# Reading an antibody interface with an IclR-type helix-turn-helix protein

An aspartate sits in a loop of the target, a bacterial HTH iclR-type domain-containing protein, where both chains of an antibody Fv reach it with hydrogen bonds. All structures and outcomes here come from computed models of the complex, not from measurement.

Target sequence: MSGCGSKELSGEHKQVLEALAKQGGPCGNKDIVEATGLDKKVVTSKITALKKKGLVDSPVRCKYGITEDGQAALKS

Starting antibody: VH: EVQLVQSGAEVKKPGASVKVSCKASGYTFTDYSMHWVRQAPGQGLEWIGYIAPDDGHTTYRRKFQGRVTMTADTSTSTVYMELSSLRSEDTAVYYCARLDTESLAFDYWGQGTLVTVSS VL: DVQVTQSPSSLSASVGDRVTITCRSSQSFKDPKRNNYLSWYLHKPGKAPQLLIYEVSNRASGVPDRFSGSGSGTDFTLTISSLQPEDFATYYCQQYLNNLFTFGQGTKVEIK

Here is the predicted structure of the unmutated complex.
Amino acid sequence: MSGCGSKELSGEHKQVLEALAKQGGPCGNKDIVEATGLDKKVVTSKITALKKKGLVDSPVRCKYGITEDGQAALKS
Amino acid sequence: EVQLVQSGAEVKKPGASVKVSCKASGYTFTDYSMHWVRQAPGQGLEWIGYIAPDDGHTTYRRKFQGRVTMTADTSTSTVYMELSSLRSEDTAVYYCARLDTESLAFDYWGQGTLVTVSS
Amino acid sequence: DVQVTQSPSSLSASVGDRVTITCRSSQSFKDPKRNNYLSWYLHKPGKAPQLLIYEVSNRASGVPDRFSGSGSGTDFTLTISSLQPEDFATYYCQQYLNNLFTFGQGTKVEIK
Repeated sequence: MSGCGSKELSGEHKQVLEALAKQGGPCGNKDIVEATGLDKKVVTSKITALKKKGLVDSPVRCKYGITEDGQAALKS
Repeated sequence: EVQLVQSGAEVKKPGASVKVSCKASGYTFTDYSMHWVRQAPGQGLEWIGYIAPDDGHTTYRRKFQGRVTMTADTSTSTVYMELSSLRSEDTAVYYCARLDTESLAFDYWGQGTLVTVSS
Repeated sequence: DVQVTQSPSSLSASVGDRVTITCRSSQSFKDPKRNNYLSWYLHKPGKAPQLLIYEVSNRASGVPDRFSGSGSGTDFTLTISSLQPEDFATYYCQQYLNNLFTFGQGTKVEIK
């Protein structure tokens, strides 16, 4: 994560962002696991990284949504 | 009973900054994000962004990014919104509002703070 | 960007009238399993906005049953079945979609 400043989103980061973009509302960890098929610990790790990058936020505790920057990142 | 009490009206010159406070009571402060919404004269409501007081996470509407900073003091149950590089079009009433976790609607609002930017 | 447009911008009505305000979003939900996070607020001069309706059709606590909401997709409606003198105000719809909170431009309701 810390070394990825100039690289494209990883496949798993992209899967999480795509799942969030499709929902239209904030999603809990379980919803993201179900939508991506990724392991729960992987989903948690990717959400944390995406939140740190400002691509995901959490207007409700333990629920996550894609930001405007996250939408832009999916288009690149 | 839930209450959101904001700081008083401010008069500022263009280029200055303003910091508006919102003190919360009657609920567990860190369980709810606090949002800021403004209304310029003759205009509708405009969402600015929010802060999650539990970890300090903020999200700002893109048009305000770079000019707005939100902070929270959990010891006083108070959020702050600072808006910098003020312009005349920033003249507005600024509201804090709590986001309800189930309805995703703003169930409680502060009384509003008038910020006037004039030369 | 999500845009939310209300209609009409203003109206005049008498006490007892049925009033209908519409709210149209520029984006529709493509997934039929999504919840519609659309709410309505009442705003009087010098007062904070007051939540009336959440999730399209649920009345907030203490809101009289003359207020009702309906709609789906991109089109939503607030109805006041029998307008009362205290109902003069500006009404706003607000949509939460893709982490954006978007307000309509407002509808001013004036009592004749």

Numbering is sequential along each chain, and antibody residues are marked heavy or light. The aspartate is target Asp57, met by heavy Tyr50, heavy Thr59 and light Asn99. Each mutant is compared with the parent sequence, the best design so far.

## Heavy Tyr50Asn + heavy Thr101Gly

What happens when two contacting side chains shrink?

Result: The pair is predicted to be deleterious. In the parent, heavy Tyr50 lies against target Asp57, Ser58 and Pro59, and heavy Thr101 touches target Val60. The mutant cannot be placed reliably, and neither substitution can be blamed alone.

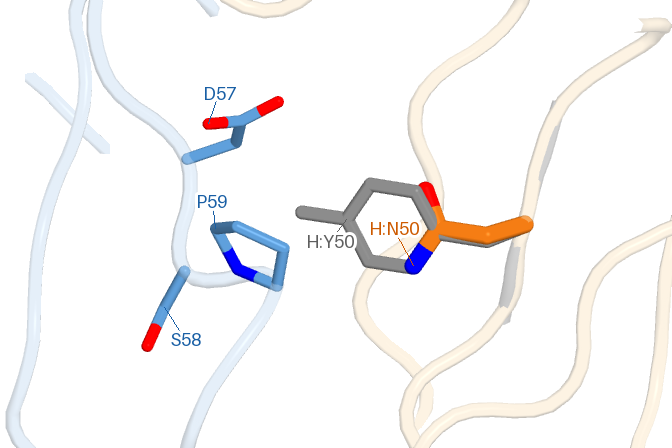
Heavy Tyr50Asn on the parent's pose, with the old side chain gray, the new orange, and target Asp57, Ser58 and Pro59 blue. Here and below, any dashes link polar atoms that lie close in one sampled model; the text goes by what most predictions agree on, which may be fewer bonds.

## Heavy Thr101Glu + light Leu100Ala

How does an acid in CDR-H3 combine with an alanine in CDR-L3?

Result: Predicted affinity falls sharply. No trustworthy arrangement emerges. Charge beside hydrophobic target Val60 may be costly, as may removing the leucine that rests on target Glu68.

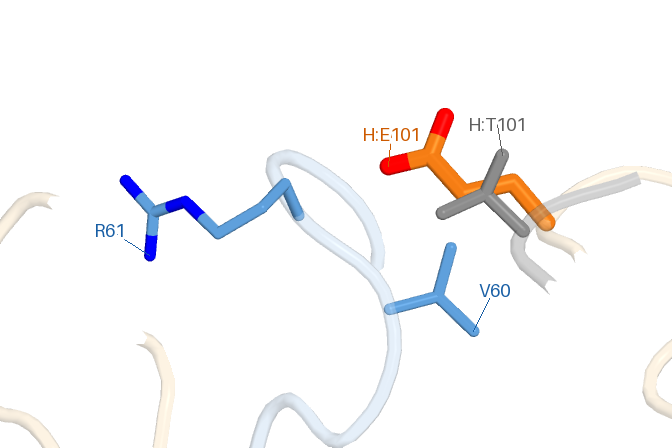
Heavy Thr101Glu near target Val60 and Arg61.

## Light Asn99His

Can histidine stand in for this CDR-L3 asparagine?

Result: The substitution is predicted to be neutral, and the parent stays. A hydrogen bond to target Asp57 gives way to one with the target Leu20 backbone, while packing on target Gly65 and Ile66 persists, suggesting an even trade.

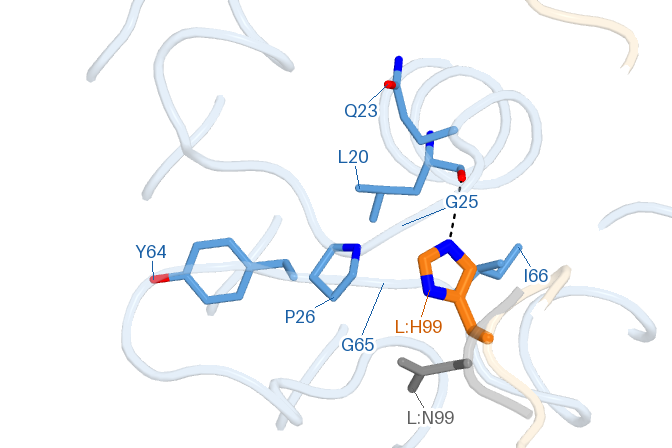
Light Asn99His with target Leu20, Gly25, Gly65 and Ile66.

## Heavy Thr101Phe

Does an aromatic ring suit target Val60?

Result: The mutant scores far below the parent. Its binding geometry is uncertain, but the space where threonine meets the valine may be too tight for a ring.

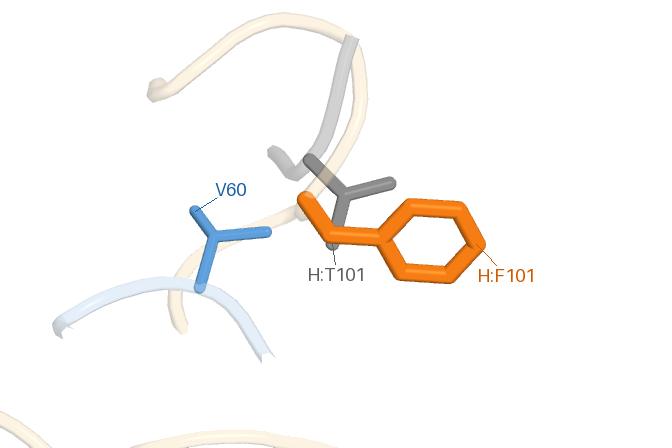
Heavy Thr101Phe beside target Val60.

## Heavy His57Asp

What does an acid do at this CDR-H2 position?

Result: It is predicted to destabilize the complex. The histidine lies against target Lys51 and Asp57. The mutant has no dependable model, though repulsion from the target aspartate could outweigh attraction to the lysine.

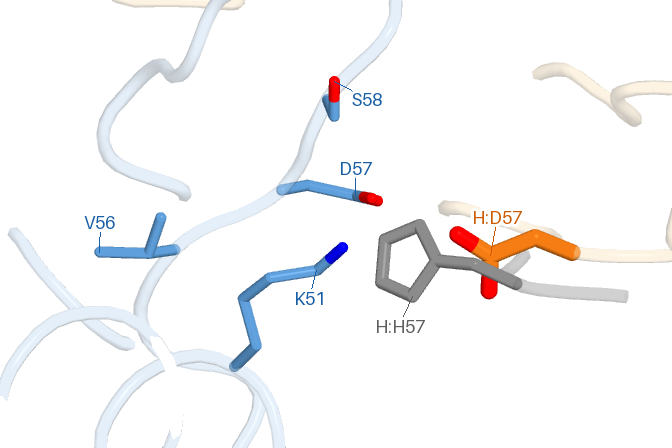
Heavy His57Asp near target Lys51 and Asp57.

## Light Pro32His

Does it matter if a CDR-L1 proline with no steady contact becomes histidine?

Result: Predicted affinity rises, and this mutant becomes the parent sequence. Histidine hydrogen-bonds to the target Ala21 backbone and lies along target Lys22, Gln23 and Gly24. Neighbouring light Lys33 gains backbone bonds to target Lys22 and Gln23, so removing proline may also free the loop to meet this helix end.

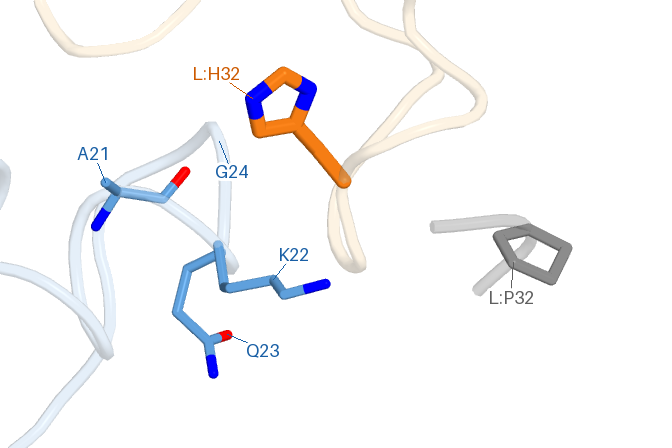
Light Pro32His, with the old binder laid onto the new pose, beside target Ala21 through Gly24.

## Heavy Tyr50Val

Can a compact hydrophobic residue replace this CDR-H2 tyrosine?

Result: The mutant is expected to be a much weaker binder. Valine keeps neither the hydrogen bond to target Asp57 nor the packing along that loop, presumably because it lacks both reach and a hydroxyl.

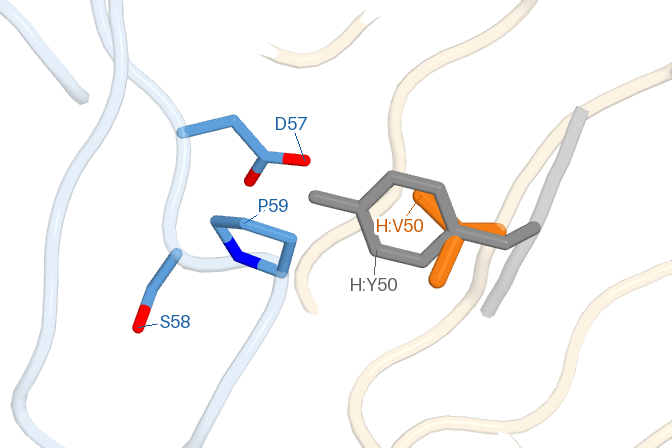
Heavy Tyr50Val facing target Asp57, Ser58 and Pro59.

## Heavy Tyr50Asp

What about a charged residue there?

Result: The substitution is predicted to be strongly deleterious. The complex cannot be modelled with confidence. Aspartate removes the ring and probably brings like charge toward target Asp57.

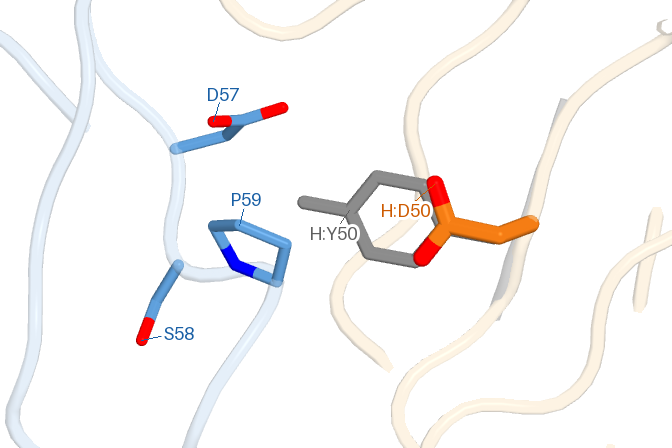
Heavy Tyr50Asp on the parent's pose, with target Asp57, Ser58 and Pro59.

## Light Asn98Tyr

How does CDR-L3 respond when an amide becomes a phenol?

Result: The substitution is predicted to be beneficial and is carried forward. Asparagine bonds to the backbone of target Ala21 and Gly24. Tyrosine instead spreads across target Ile66, Glu68 and Gln71, with a backbone bond to that glutamate. This broader packing seems to outweigh losses elsewhere, including the salt bridge from heavy Asp55 to target Lys51.

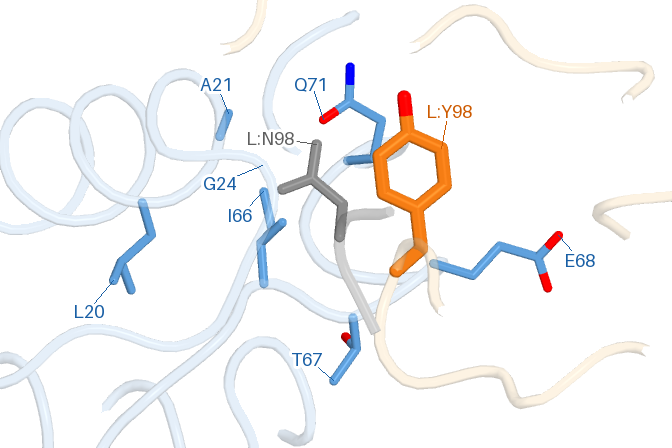
Light Asn98Tyr among target Ala21, Gly24, Ile66, Glu68 and Gln71.

## Heavy His57Arg

What does a positive charge do near target Asp57?

Result: The mutant scores level with the parent and is not kept. Arginine hydrogen-bonds to target Ser58 in place of histidine's bond to target Asp57, apparently swapping one polar contact for another. No salt bridge appears.

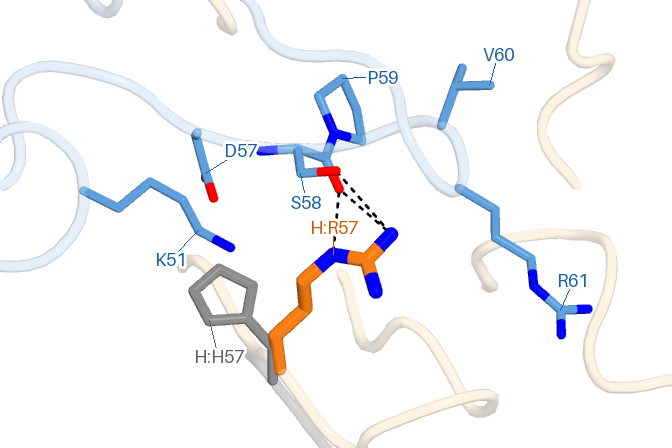
Heavy His57Arg with target Lys51, Asp57 and Ser58.

## Light Tyr98Arg

Can a long, flexible side chain do the tyrosine's job?

Result: Predicted affinity falls steeply. Arginine retains only the contact with target Ile66, and CDR-L1 loses backbone bonds to target Lys22 and Gln23. The ring may therefore help seat both light-chain loops.

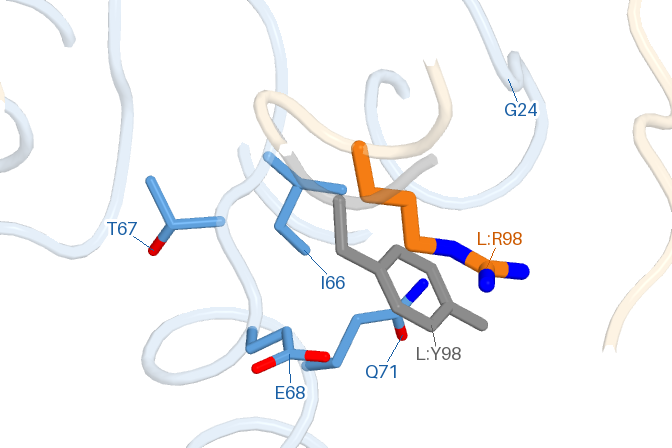
Light Tyr98Arg against target Ile66, Glu68 and Gln71.

## Heavy Ser33Thr + light Asn35Gly

What follows from adding a methyl group in CDR-H1 and removing a side chain in CDR-L1?

Result: The pair is predicted to stabilize the complex, and both enter the parent sequence. Threonine keeps serine's bond to the target Pro59 backbone and adds packing on that proline. Light position 35 makes no steady contact either way, but light Arg34 gains contacts with target Gln23, Gly25 and Cys27, perhaps through glycine's flexibility. The two contributions cannot be separated.

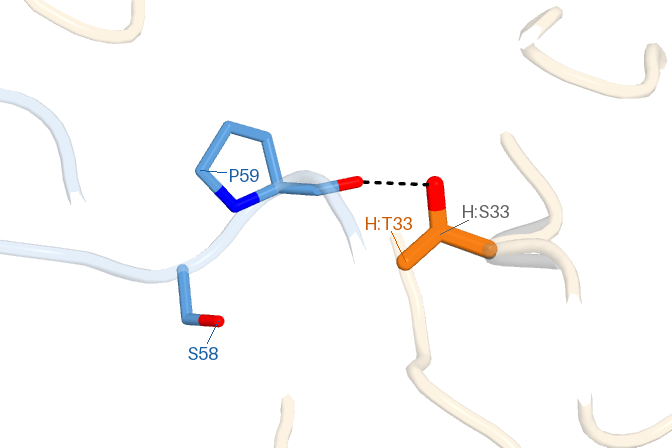
Heavy Ser33Thr beside target Ser58 and Pro59.

## Light Leu100Tyr

Does target Glu68 prefer leucine or tyrosine as a neighbour?

Result: The tyrosine mutant scores below the parent. It adds a hydrogen bond to target Glu68, but light Tyr98 loses contact with target Thr67, and light Asn99 loses its backbone bond to target Ile66. The larger ring may displace the loop.

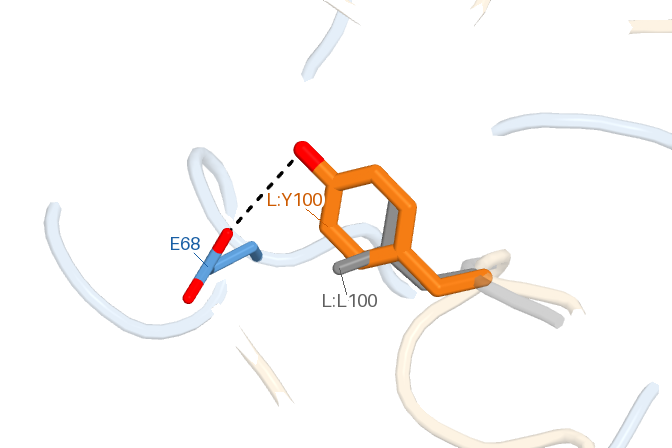
Light Leu100Tyr next to target Glu68.

## Heavy Asp54Glu + light Tyr96Asp

What if one acid lengthens and another replaces a ring?

Result: A far weaker binder is expected. Heavy Glu54 preserves the salt bridge to target Arg61, whereas light Asp96 abandons tyrosine's packing on target Pro26 and Pro59. Light Asn99 also loses its bond to target Asp57. The contacts implicate the light substitution, though it is not tested alone.

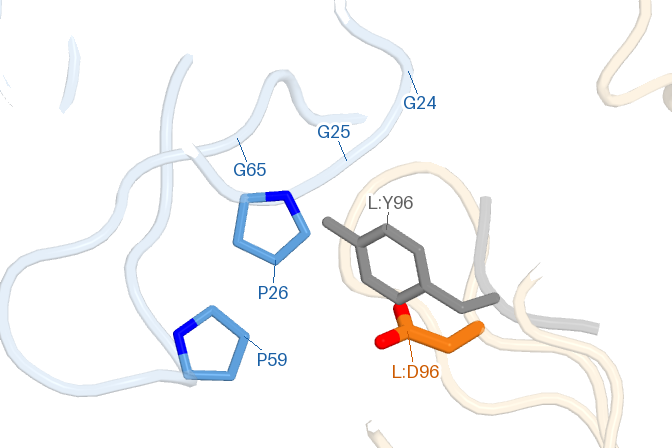
Light Tyr96Asp with target Gly25, Pro26 and Pro59.

## Heavy Asp54Tyr

How much does this salt bridge to target Arg61 matter?

Result: Predicted affinity is essentially unchanged, so the parent stands. Tyrosine still rests on the arginine and bonds to its backbone, which may compensate for the lost charge pair.

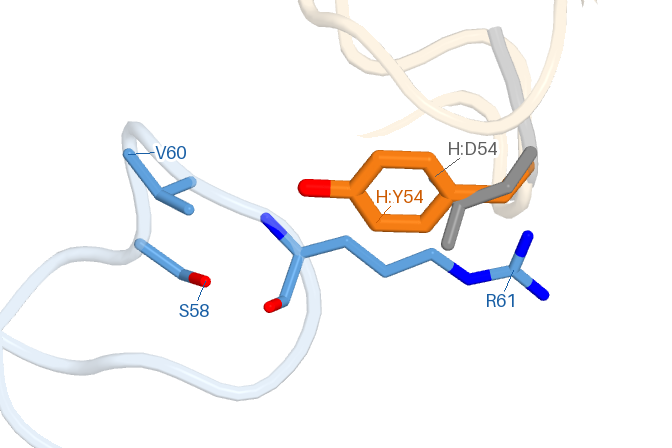
Heavy Asp54Tyr near target Val60 and Arg61.

## Heavy Thr33His + heavy His57Glu

How do a ring in CDR-H1 and an acid in CDR-H2 fare together?

Result: The combination is predicted to be deleterious. Heavy His33 bonds to the backbone of target Ser58 and Pro59, and heavy Glu57 pairs with target Lys51 but leaves target Asp57. Heavy Leu99 also comes away from target Pro59. The losses seem to dominate, and either substitution could be responsible.

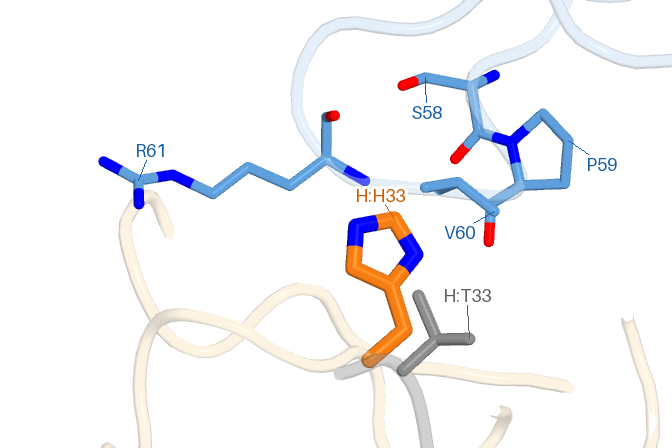
Heavy Thr33His along target Ser58, Pro59 and Val60.

## Heavy Leu99Val + light Asn99Lys

What comes of a shorter side chain in CDR-H3 and a longer one in CDR-L3?

Result: The mutant scores far below the parent. In the parent, heavy Leu99 touches target Pro59, and light Asn99 bonds to target Asp57 and Ile66. With no convincing model of the mutant, contacts cannot settle the cause.

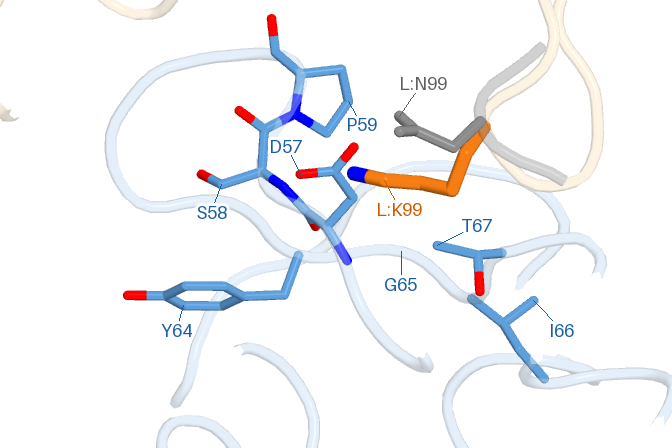
Light Asn99Lys with target Asp57, Ile66 and Thr67.

## Heavy Ser33Thr + light Pro32His + light Asn35Gly + light Asn98Tyr

The best design carries these four substitutions. It scores far above the start, and its interface is predicted with confidence.

Final antibody: VH: EVQLVQSGAEVKKPGASVKVSCKASGYTFTDYTMHWVRQAPGQGLEWIGYIAPDDGHTTYRRKFQGRVTMTADTSTSTVYMELSSLRSEDTAVYYCARLDTESLAFDYWGQGTLVTVSS VL: DVQVTQSPSSLSASVGDRVTITCRSSQSFKDHKRGNYLSWYLHKPGKAPQLLIYEVSNRASGVPDRFSGSGSGTDFTLTISSLQPEDFATYYCQQYLYNLFTFGQGTKVEIK

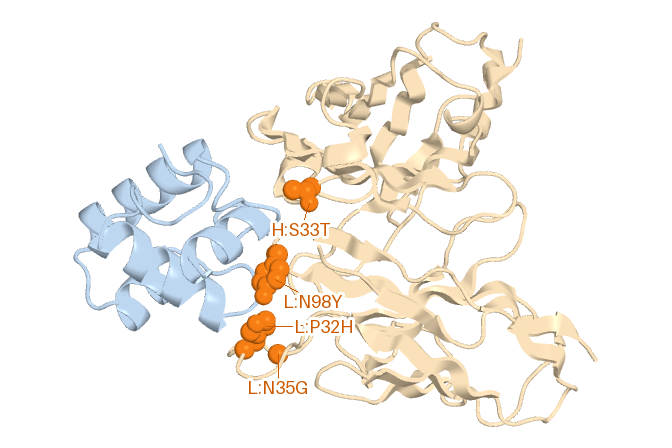
The final complex, with the target pale blue, the antibody pale orange and side chains that differ from the start as orange spheres.

## What this target wants

The predictions favor hydrogen-bond donors around target Asp57 and close packing on target Pro59 and Pro26. Heavy Tyr50 offers both kinds of contact, supported by histidine or arginine at heavy 57 and, on evidence from paired substitutions, heavy Thr33 and light Tyr96. They also favor histidine at light 32 against the helix end near target Gly24, and tyrosine at light 98 across target Ile66, Glu68 and Gln71. Heavy 54 accepts aspartate or tyrosine, and light 99 asparagine or histidine.

The models disfavor short side chains at heavy 50, acids at heavy 57, bulk at heavy 101, arginine at light 98 and tyrosine at light 100, where an added hydrogen bond comes with the loss of neighbouring contacts.